# Fitting a minibinder to the loops of a flavoprotein-like domain

The surface this binder covers is made mostly of two loops, rich in aromatic side chains and glycines, with helical residues alongside. It belongs to a fumarate reductase/succinate dehydrogenase flavoprotein-like C-terminal domain-containing protein from a Deltaproteobacteria bacterium.

Target sequence: MLQQRLQKIMDEYVGGVGTWYMTSKYMLEEGFYYLGLLKEDSYHMCAENLHELLRAWENFHRILAGEAHARHIHFREETRYPGYYYRGDFLAIDDENWKCFVNSTYDKETGEWNVFKREYHQLIP

The 67-residue starting binder: GRHFTFKGRQALLLPLGPRKFLVVVQKDPRIKTPFTEADARELARRVRRDLGDDDLEIQVIEMPPPN

Predicted starting complex, target first:
């Protein structure tokens, strides 16, 4: 149930087979709302045995991974990997702004995402 | 839910904003006639009609099928 809901949210709002891997800022922001509701539902699932508990834990982490994917696509305002996903509002590659890595962190205590650019020749001090 | 067909081709409607949409028409190797600018204008008119708003900003592109 939760996995099927996740797949539908990802396909419709973030991009998947049924939407030809096409999304936009507008669709992604709607997707964040539904991913948030799904995450809340997964947190309140009741488990009647160890098998169901493991499945609930796995579903939560799949939801979080899907959200990370969506937030990376939302942040990166370009289409760098045609054939895998498209930002319909930014169909071109933008090397001036987006020839870089994009990383993120999630704070479990606050529920906050931080998404940022990372350059490729950063030596550790 | 945003799929439809137009002149035998698969199409996808992608919201870009509350009044702005991208319509993606999939290339179909079985269709030998090209997708023309006139076809794109007709498609945009259909989308405005179907959505009930004659002033919508509609962009139309033709793309190869997804992986």
């Amino acid at each position: 149930m939760l996995q099927q809901r996740l797949q539908k949210i990802m396909d419709e709002y973030v991009g998947g087979v049924g939407t030809w891997y096409m999304t936009s800022k507008y669709m992604l922001e709607e997707g964040f709302y539904y991913l948030g509701l799904l995450k809340e539902d997964s947190y309140h699932m009741c488990a009647e045995n160890l098998h169901e508990l493991l499945r609930a834990w796995e579903n939560f982490h799949r939801i979080l991974a899907g959200e990370a994917h969506a937030r990376h696509i939302h942040f990166r305002e370009e289409t760098r990997y045609p054939g895998y996903y498209y930002r319909g509002d930014f169909l071109a590659i933008d090397d001036e702004n987006w020839k870089c890595f994009v990383n993120s962190t999630y704070d479990k205590e606050t529920g906050e995402w931080n998404v940022f650019k990372r350059e490729y020749h950063q030596l550790i001090p | 839910g945003r799929h439809f067909t137009f002149k035998g081709r698969q199409a996808l409607l992608l919201p870009l904003g509350p009044r702005k949409f991208l319509v993606v028409v999939q290339k179909d190797p079985r269709i030998k006639t090209p997708f023309t600018e006139a076809d794109a204008r007709e498609l945009a008119r259909r989308v405005r009609r179907d959505l009930g708003d004659d002033d919508l900003e509609i962009q139309v592109i033709e793309m190869p099928p997804p992986n």

All structures and outcomes here are computed, so they are predictions of binding and not measurements. Each trial makes substitutions in the best design so far, called the incumbent, and is judged against it. Residues belong to the binder unless labelled as the target's.

## 1. L14N and Q26R

L14, on strand 2, rests against target M22 and T23, while Q26, on strand 3, lies against target W20. Incorporating L14N and Q26R is predicted to leave affinity about the same, so the starting design remains the incumbent.

N14 still meets target M22 and hydrogen-bonds to the backbone of target T23, while R26 stays on the tryptophan. The new bond may offset lost hydrophobic contact.

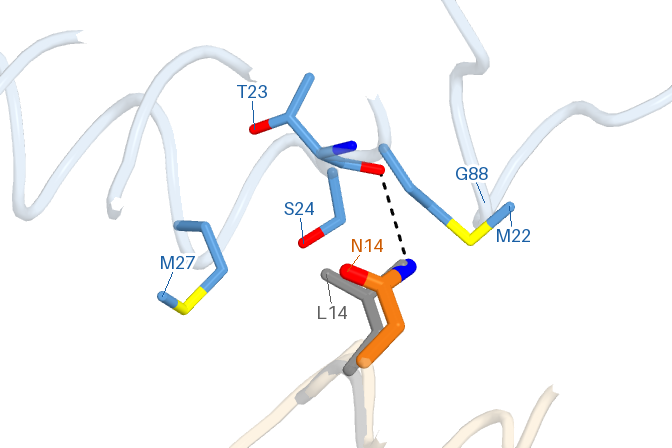
L14N near target M22 and T23, with the old side chain gray, the new one orange and target residues blue. Throughout, dashed lines are the polar contacts of just the one model drawn; the text counts only contacts that most of the models share.

## 2. L16R and Q26N

L16, on strand 2, covers target G88 and D89, and Q26 contacts target W20. Following L16R and Q26N, the binder is predicted to bind far more weakly, and both are discarded.

No reliable bound arrangement emerges. Arginine may fit poorly against the glycine, or the shorter asparagine may fall short of the tryptophan.

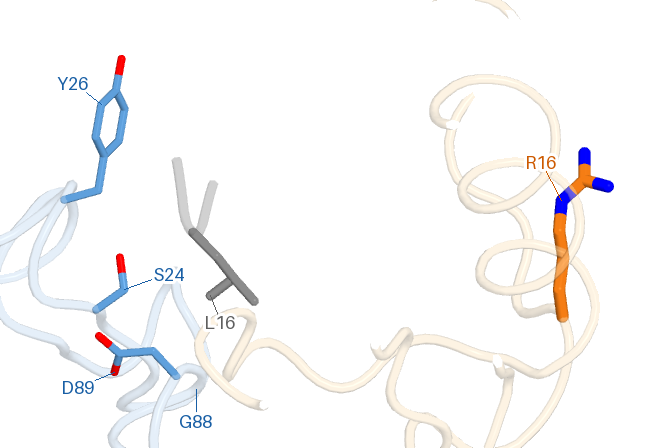
L16R near target G88 and D89, with the variant laid onto the earlier design's pose.

## 3. P65V

P65, in the C-terminal loop, has no consistent contact with the target. In the P65V variant, the predicted hold on the target is stronger, and this becomes the incumbent.

V65 now lies against target W20. Its branched hydrocarbon suits an indole ring, and removing a proline may free the tail to settle there.

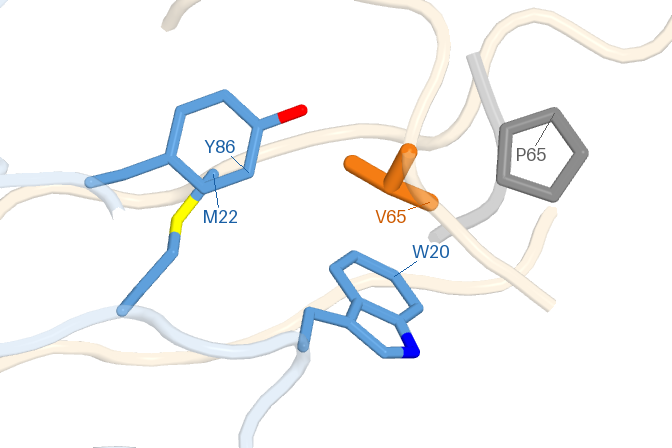
P65V beside target W20, M22 and Y86.

## 4. R2K, L12R and P66S

R2, at the N-terminus, forms a salt bridge and a backbone hydrogen bond with target E12. L12, on strand 2, covers target T19, W20 and M22, and P66 in the tail meets target Y21 and Y86. The R2K, L12R, P66S variant is predicted to bind about as well as the incumbent, which stays.

K2 loses the glutamate and S66 only grazes the target. However, R12 hydrogen-bonds to the backbone of target T19 and M22, and N67 bonds to target W20. Gains and losses plausibly cancel.

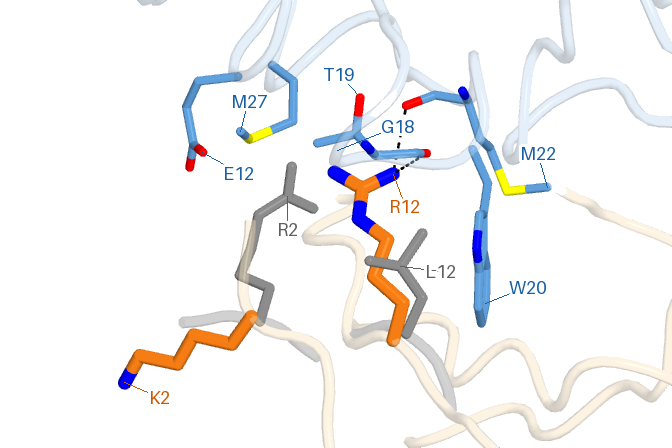
L12R and R2K with target E12, T19, W20 and M22.

## 5. L14E

L14 currently touches target M22, T23 and G88. Next to the incumbent, the L14E variant is predicted to bind worse and is dropped.

E14 keeps the first two partners but loses the glycine. Neutral asparagine was tolerated in trial 1, alongside Q26R, so the likely cost is partly burying a charge.

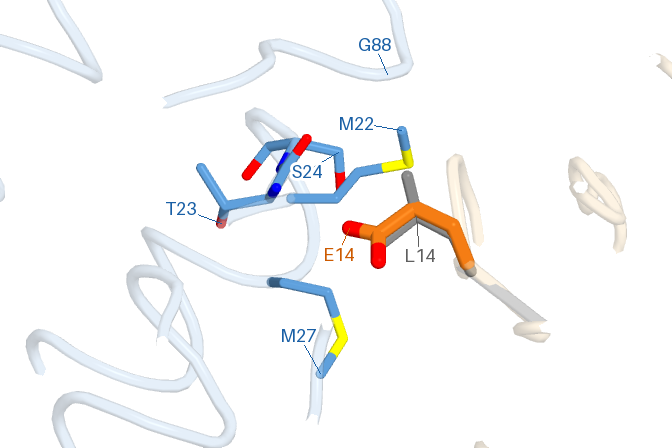
L14E among target M22, T23 and G88.

## 6. R2Y and A11S

R2 pairs with target E12, while A11, on strand 2, only brushes target W20. Incorporating R2Y and A11S is expected to reduce affinity, so neither is kept.

Y2 finds no lasting partner, although the G1 backbone now bonds to target E12, and S11 remains marginal. Trial 4 lost the same salt bridge without a net penalty, so that loss may not be the whole explanation.

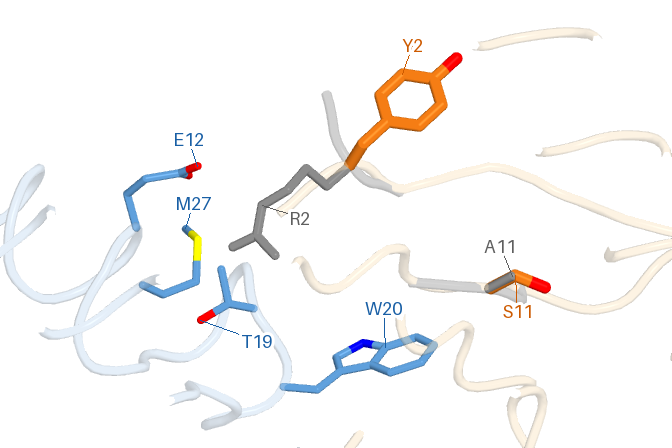
R2Y and A11S near target E12 and W20.

## 7. L14W

L14 sits between target M22, T23 and G88. Following L14W, predicted binding is much weaker, and the leucine stays.

The complex has no dependable placement. Tryptophan is probably too bulky for a space that accepts leucine or asparagine.

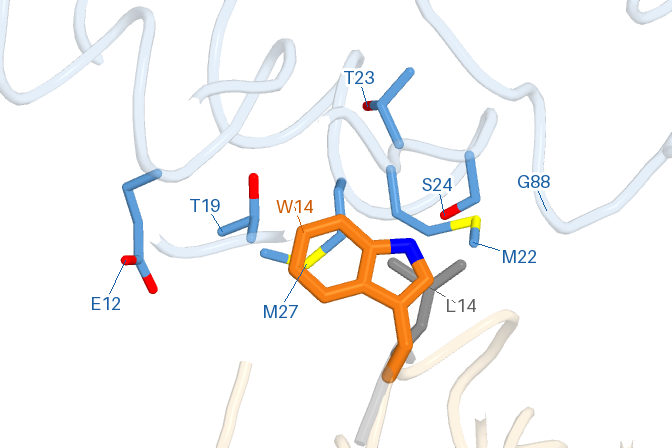
L14W with target M22, T23, S24 and G88.

## 8. H3Y, P15E and P66N

H3, on strand 1, hydrogen-bonds to the backbone of target G18 and touches target W20. P15, on strand 2, bonds through its backbone to target S24 and rests on target Y26 and M27. P66 contacts target Y21 and Y86. In the H3Y, P15E, P66N variant, the modelled hold is far weaker, and the incumbent stands.

No trustworthy pose remains to inspect. Both prolines lay against tyrosines, which polar replacements may suit less well, but no single substitution can be blamed.

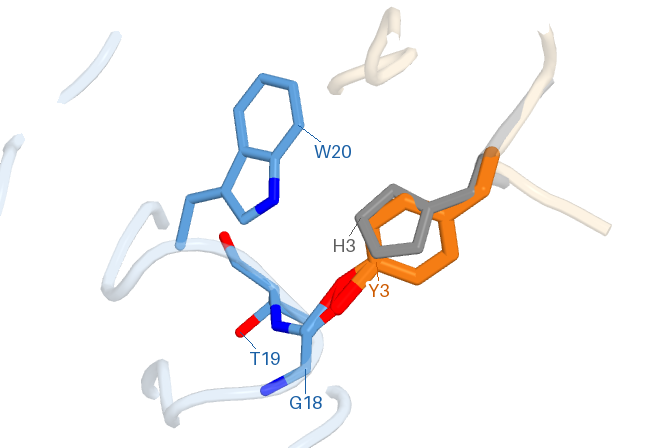
H3Y near target G18, T19 and W20.

## 9. P64N

P64, in the tail, makes only glancing contact with target Y86. The P64N variant is essentially no different from the incumbent in predicted binding and is not adopted.

N64 is just as peripheral, which probably explains the indifference.

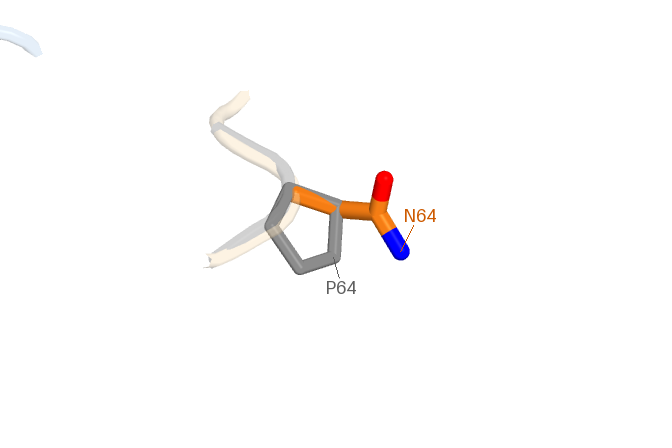
P64N, with no target residue close enough to be drawn.

## 10. Q10E, P18I and M63Q

Q10, on strand 2, touches target W20, and the loop residue P18 rests on target Y26. M63, on strand 4, meets target M22 and Y86. Next to the incumbent, the Q10E, P18I, M63Q variant is predicted to bind worse and is set aside.

E10 keeps its contact, but I18 scarcely reaches the tyrosine and Q63 trades both partners for target W20. Lost nonpolar packing is a plausible cause, though the new charge could contribute.

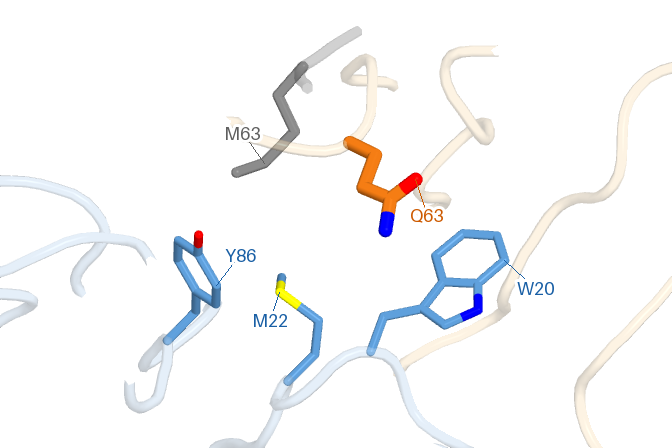
M63Q among target W20, M22 and Y86.

## 11. H3K and M63L

H3 bonds to the backbone of target G18 and lies against that glycine and target W20. M63 contacts target M22 and Y86. Incorporating H3K and M63L is predicted to boost affinity, and both enter the incumbent.

K3 keeps the packing but bonds to the backbone of target V17, L63 stays on target Y86, and the P66 backbone bonds to target W20. Lysine's reach or a better seated tail may be responsible. Notice that the gain comes even though R2 releases target E12.

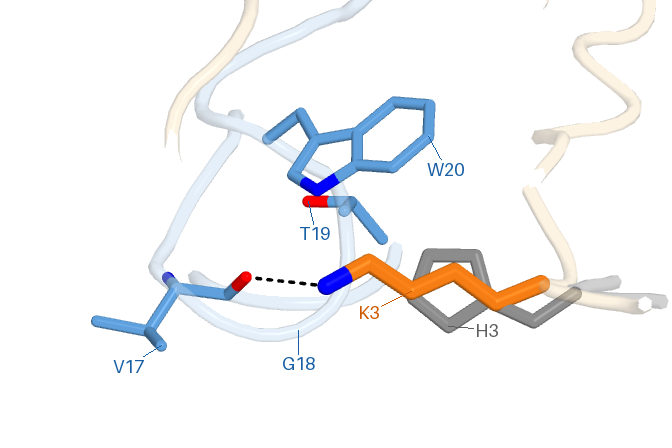
H3K beside target V17, G18 and W20.

## 12. Q10R, A44E and P64N

Q10 lies against target W20, whereas A44 in the helix and P64 in the tail have no steady partner. Following Q10R, A44E and P64N, the binder is expected to bind more strongly, and all three are carried forward.

R10 stays on the tryptophan, E44 remains off the interface, N64 grazes target Y86, and P66 gains target Y21. A cation–π interaction between arginine and indole is an attractive explanation, especially as P64N alone changed little earlier, but Q10R is not tested separately.

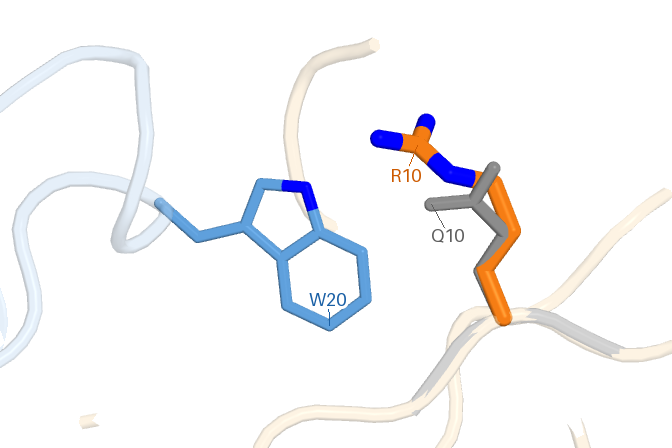
Q10R beside target W20.

## 13. P18W

P18 rests on target Y26. In the P18W variant, the computed hold is weaker, so proline is retained.

W18 makes no stable contact. Isoleucine also largely lost this tyrosine in trial 10, suggesting that proline's compact ring and constrained backbone position the contact.

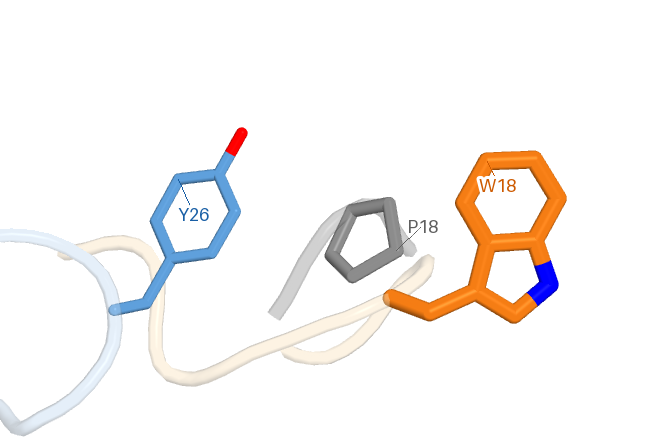
P18W near target Y26.

## 14. L12K

L12 spans target T19, W20 and M22. The L12K variant is a weaker predicted binder than the incumbent and is not kept.

K12 bonds to the backbone of target G18, but of the old partners keeps only the tryptophan. K3 also loses target V17 and W20. Arginine was tolerated here amid other substitutions, so the problem is probably lost contact more than charge itself.

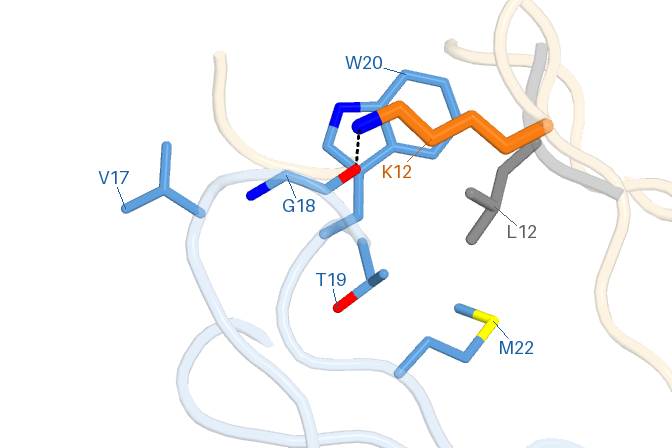
L12K with target G18, T19, W20 and M22.

## 15. A11I

A11 has only a marginal contact with target W20. Next to the incumbent, the A11I variant is predicted to bind better and takes its place.

I11 is equally marginal, so direct contact does not explain the gain. Elsewhere, R2 regains target E12, K3 shifts its bond to target G18, and the tail loses some contacts. Isoleucine favors β-strands and may steady strand 2.

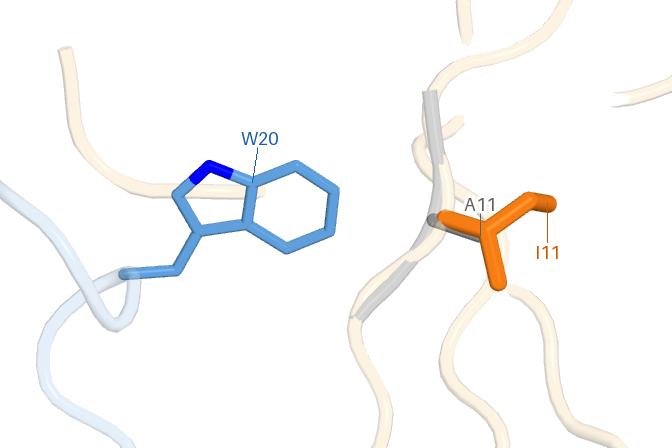
A11I near target W20.

## 16. L63I

L63 now lies against target M22 and Y86. Incorporating L63I is predicted to reduce affinity, and leucine stays.

I63 keeps both partners and I61 gains target L91, but P66 loses target Y84. Branching closer to the backbone may nudge the tail out of place.

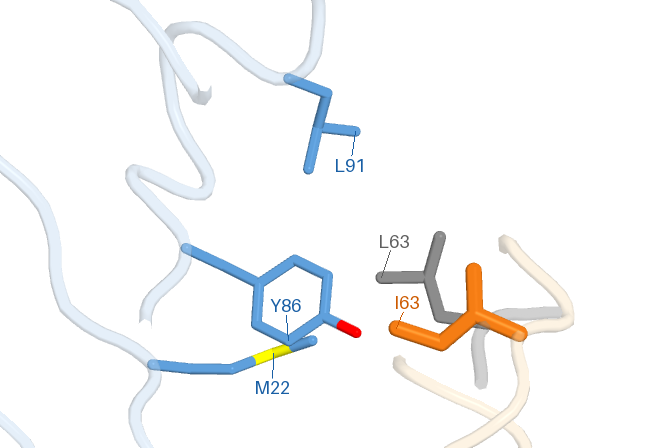
L63I among target M22, Y86 and L91.

## 17. L12A and V24P

L12 covers target T19, W20 and M22, and V24, on strand 3, shares the last two. Following L12A and V24P, modelled binding is far weaker, and both are rejected.

A12 reaches only the tryptophan, P24 keeps its partners, and R2 loses target E12. Alanine probably leaves a gap, while proline, lacking a backbone NH, may disturb the sheet.

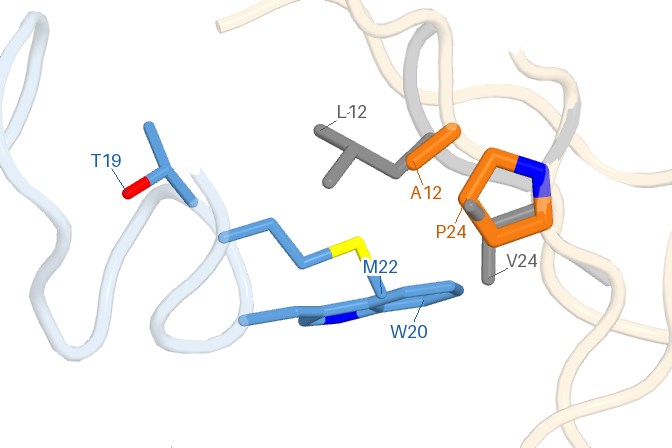
L12A and V24P beside target T19, W20 and M22.

## 18. K3Q, R10F and P66V

K3 bonds to the backbone of target G18, and both it and R10 touch target W20. P66 nestles among target W20, Y21, G83 and Y84. In the K3Q, R10F, P66V variant, the predicted hold is much weaker, so the incumbent remains.

Q3 keeps the backbone bond and adds one to the tryptophan, which F10 also touches. V66 merely skims target G83 and Y86, and L16, L22 and L63 each lose contact with a partner. The displaced tail is a likely cause, although removing two positive charges may also matter.

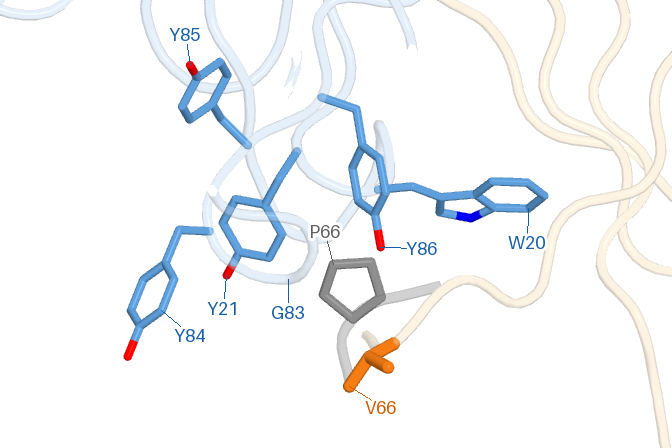
P66V near target W20, Y21, G83, Y84 and Y86.

## 19. R2V, L22E and N64D

R2 pairs with target E12. L22, on strand 3, rests on target G88 and L91, and the N64 backbone bonds to target Y86. The R2V, L22E, N64D variant is predicted to be a far weaker binder than the incumbent and is discarded.

V2 has no steady partner, E22 loses target L91, and D64 keeps its bond. L16 and L63 also lose packing. A carboxylate in a nonpolar patch near target D89 is plausibly costly, though its effect is not isolated.

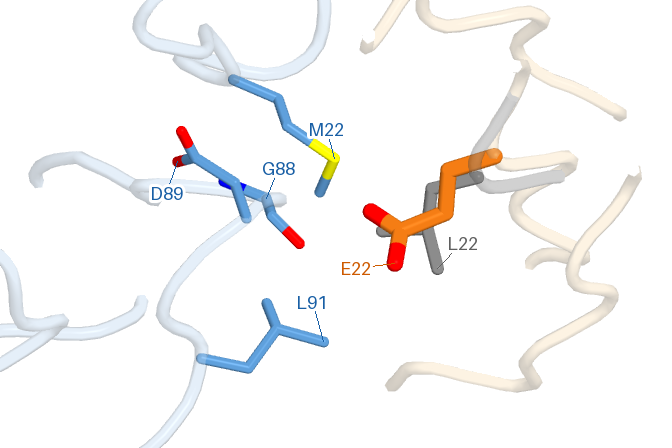
L22E among target M22, G88, D89 and L91.

## What this target wants

The best design is the incumbent from trial 15, carrying H3K, Q10R, A11I, A44E, M63L, P64N and P65V. Its interface is modelled with confidence, and it is predicted to bind far better than the start.

Final sequence: GRKFTFKGRRILLLPLGPRKFLVVVQKDPRIKTPFTEADARELERRVRRDLGDDDLEIQVIELNVPN

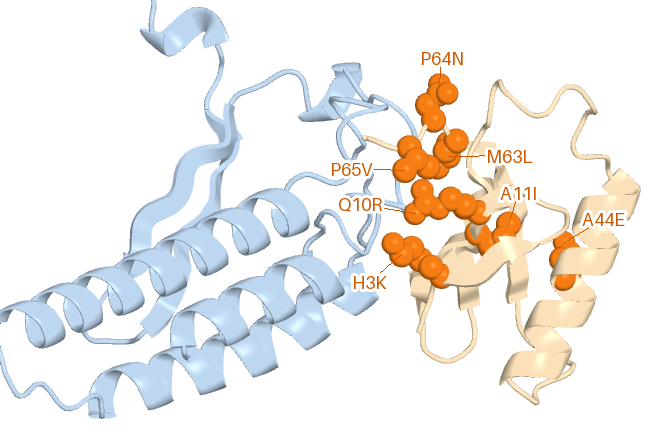
The final complex, with the target pale blue, the binder pale orange and side chains that differ from the start as orange spheres.

The predictions favor surrounding target W20 and M22. Nonpolar L12, V24 and V65 supply packing, with long, polar K3, R10 and Q26 also meeting the tryptophan. Leucines at 14, 16, 22 and 63 cover target M22 and the loop from Y86 to L91, while prolines at 15, 18 and 66 lie against target tyrosines. Isoleucine is favored at 11, probably indirectly. R2 can pair with target E12, but that salt bridge appears dispensable.

The predictions disfavor charge or bulk at 14, lysine at 12, tryptophan at 18 and isoleucine at 63. Less certainly, because the substitutions came in groups, they argue against charges at 15, 16 and 22, alanine at 12 and proline at 24. Above all, they favor close packing by well-sized side chains, with polar groups placed where they can reach the target's exposed backbone without giving up that packing.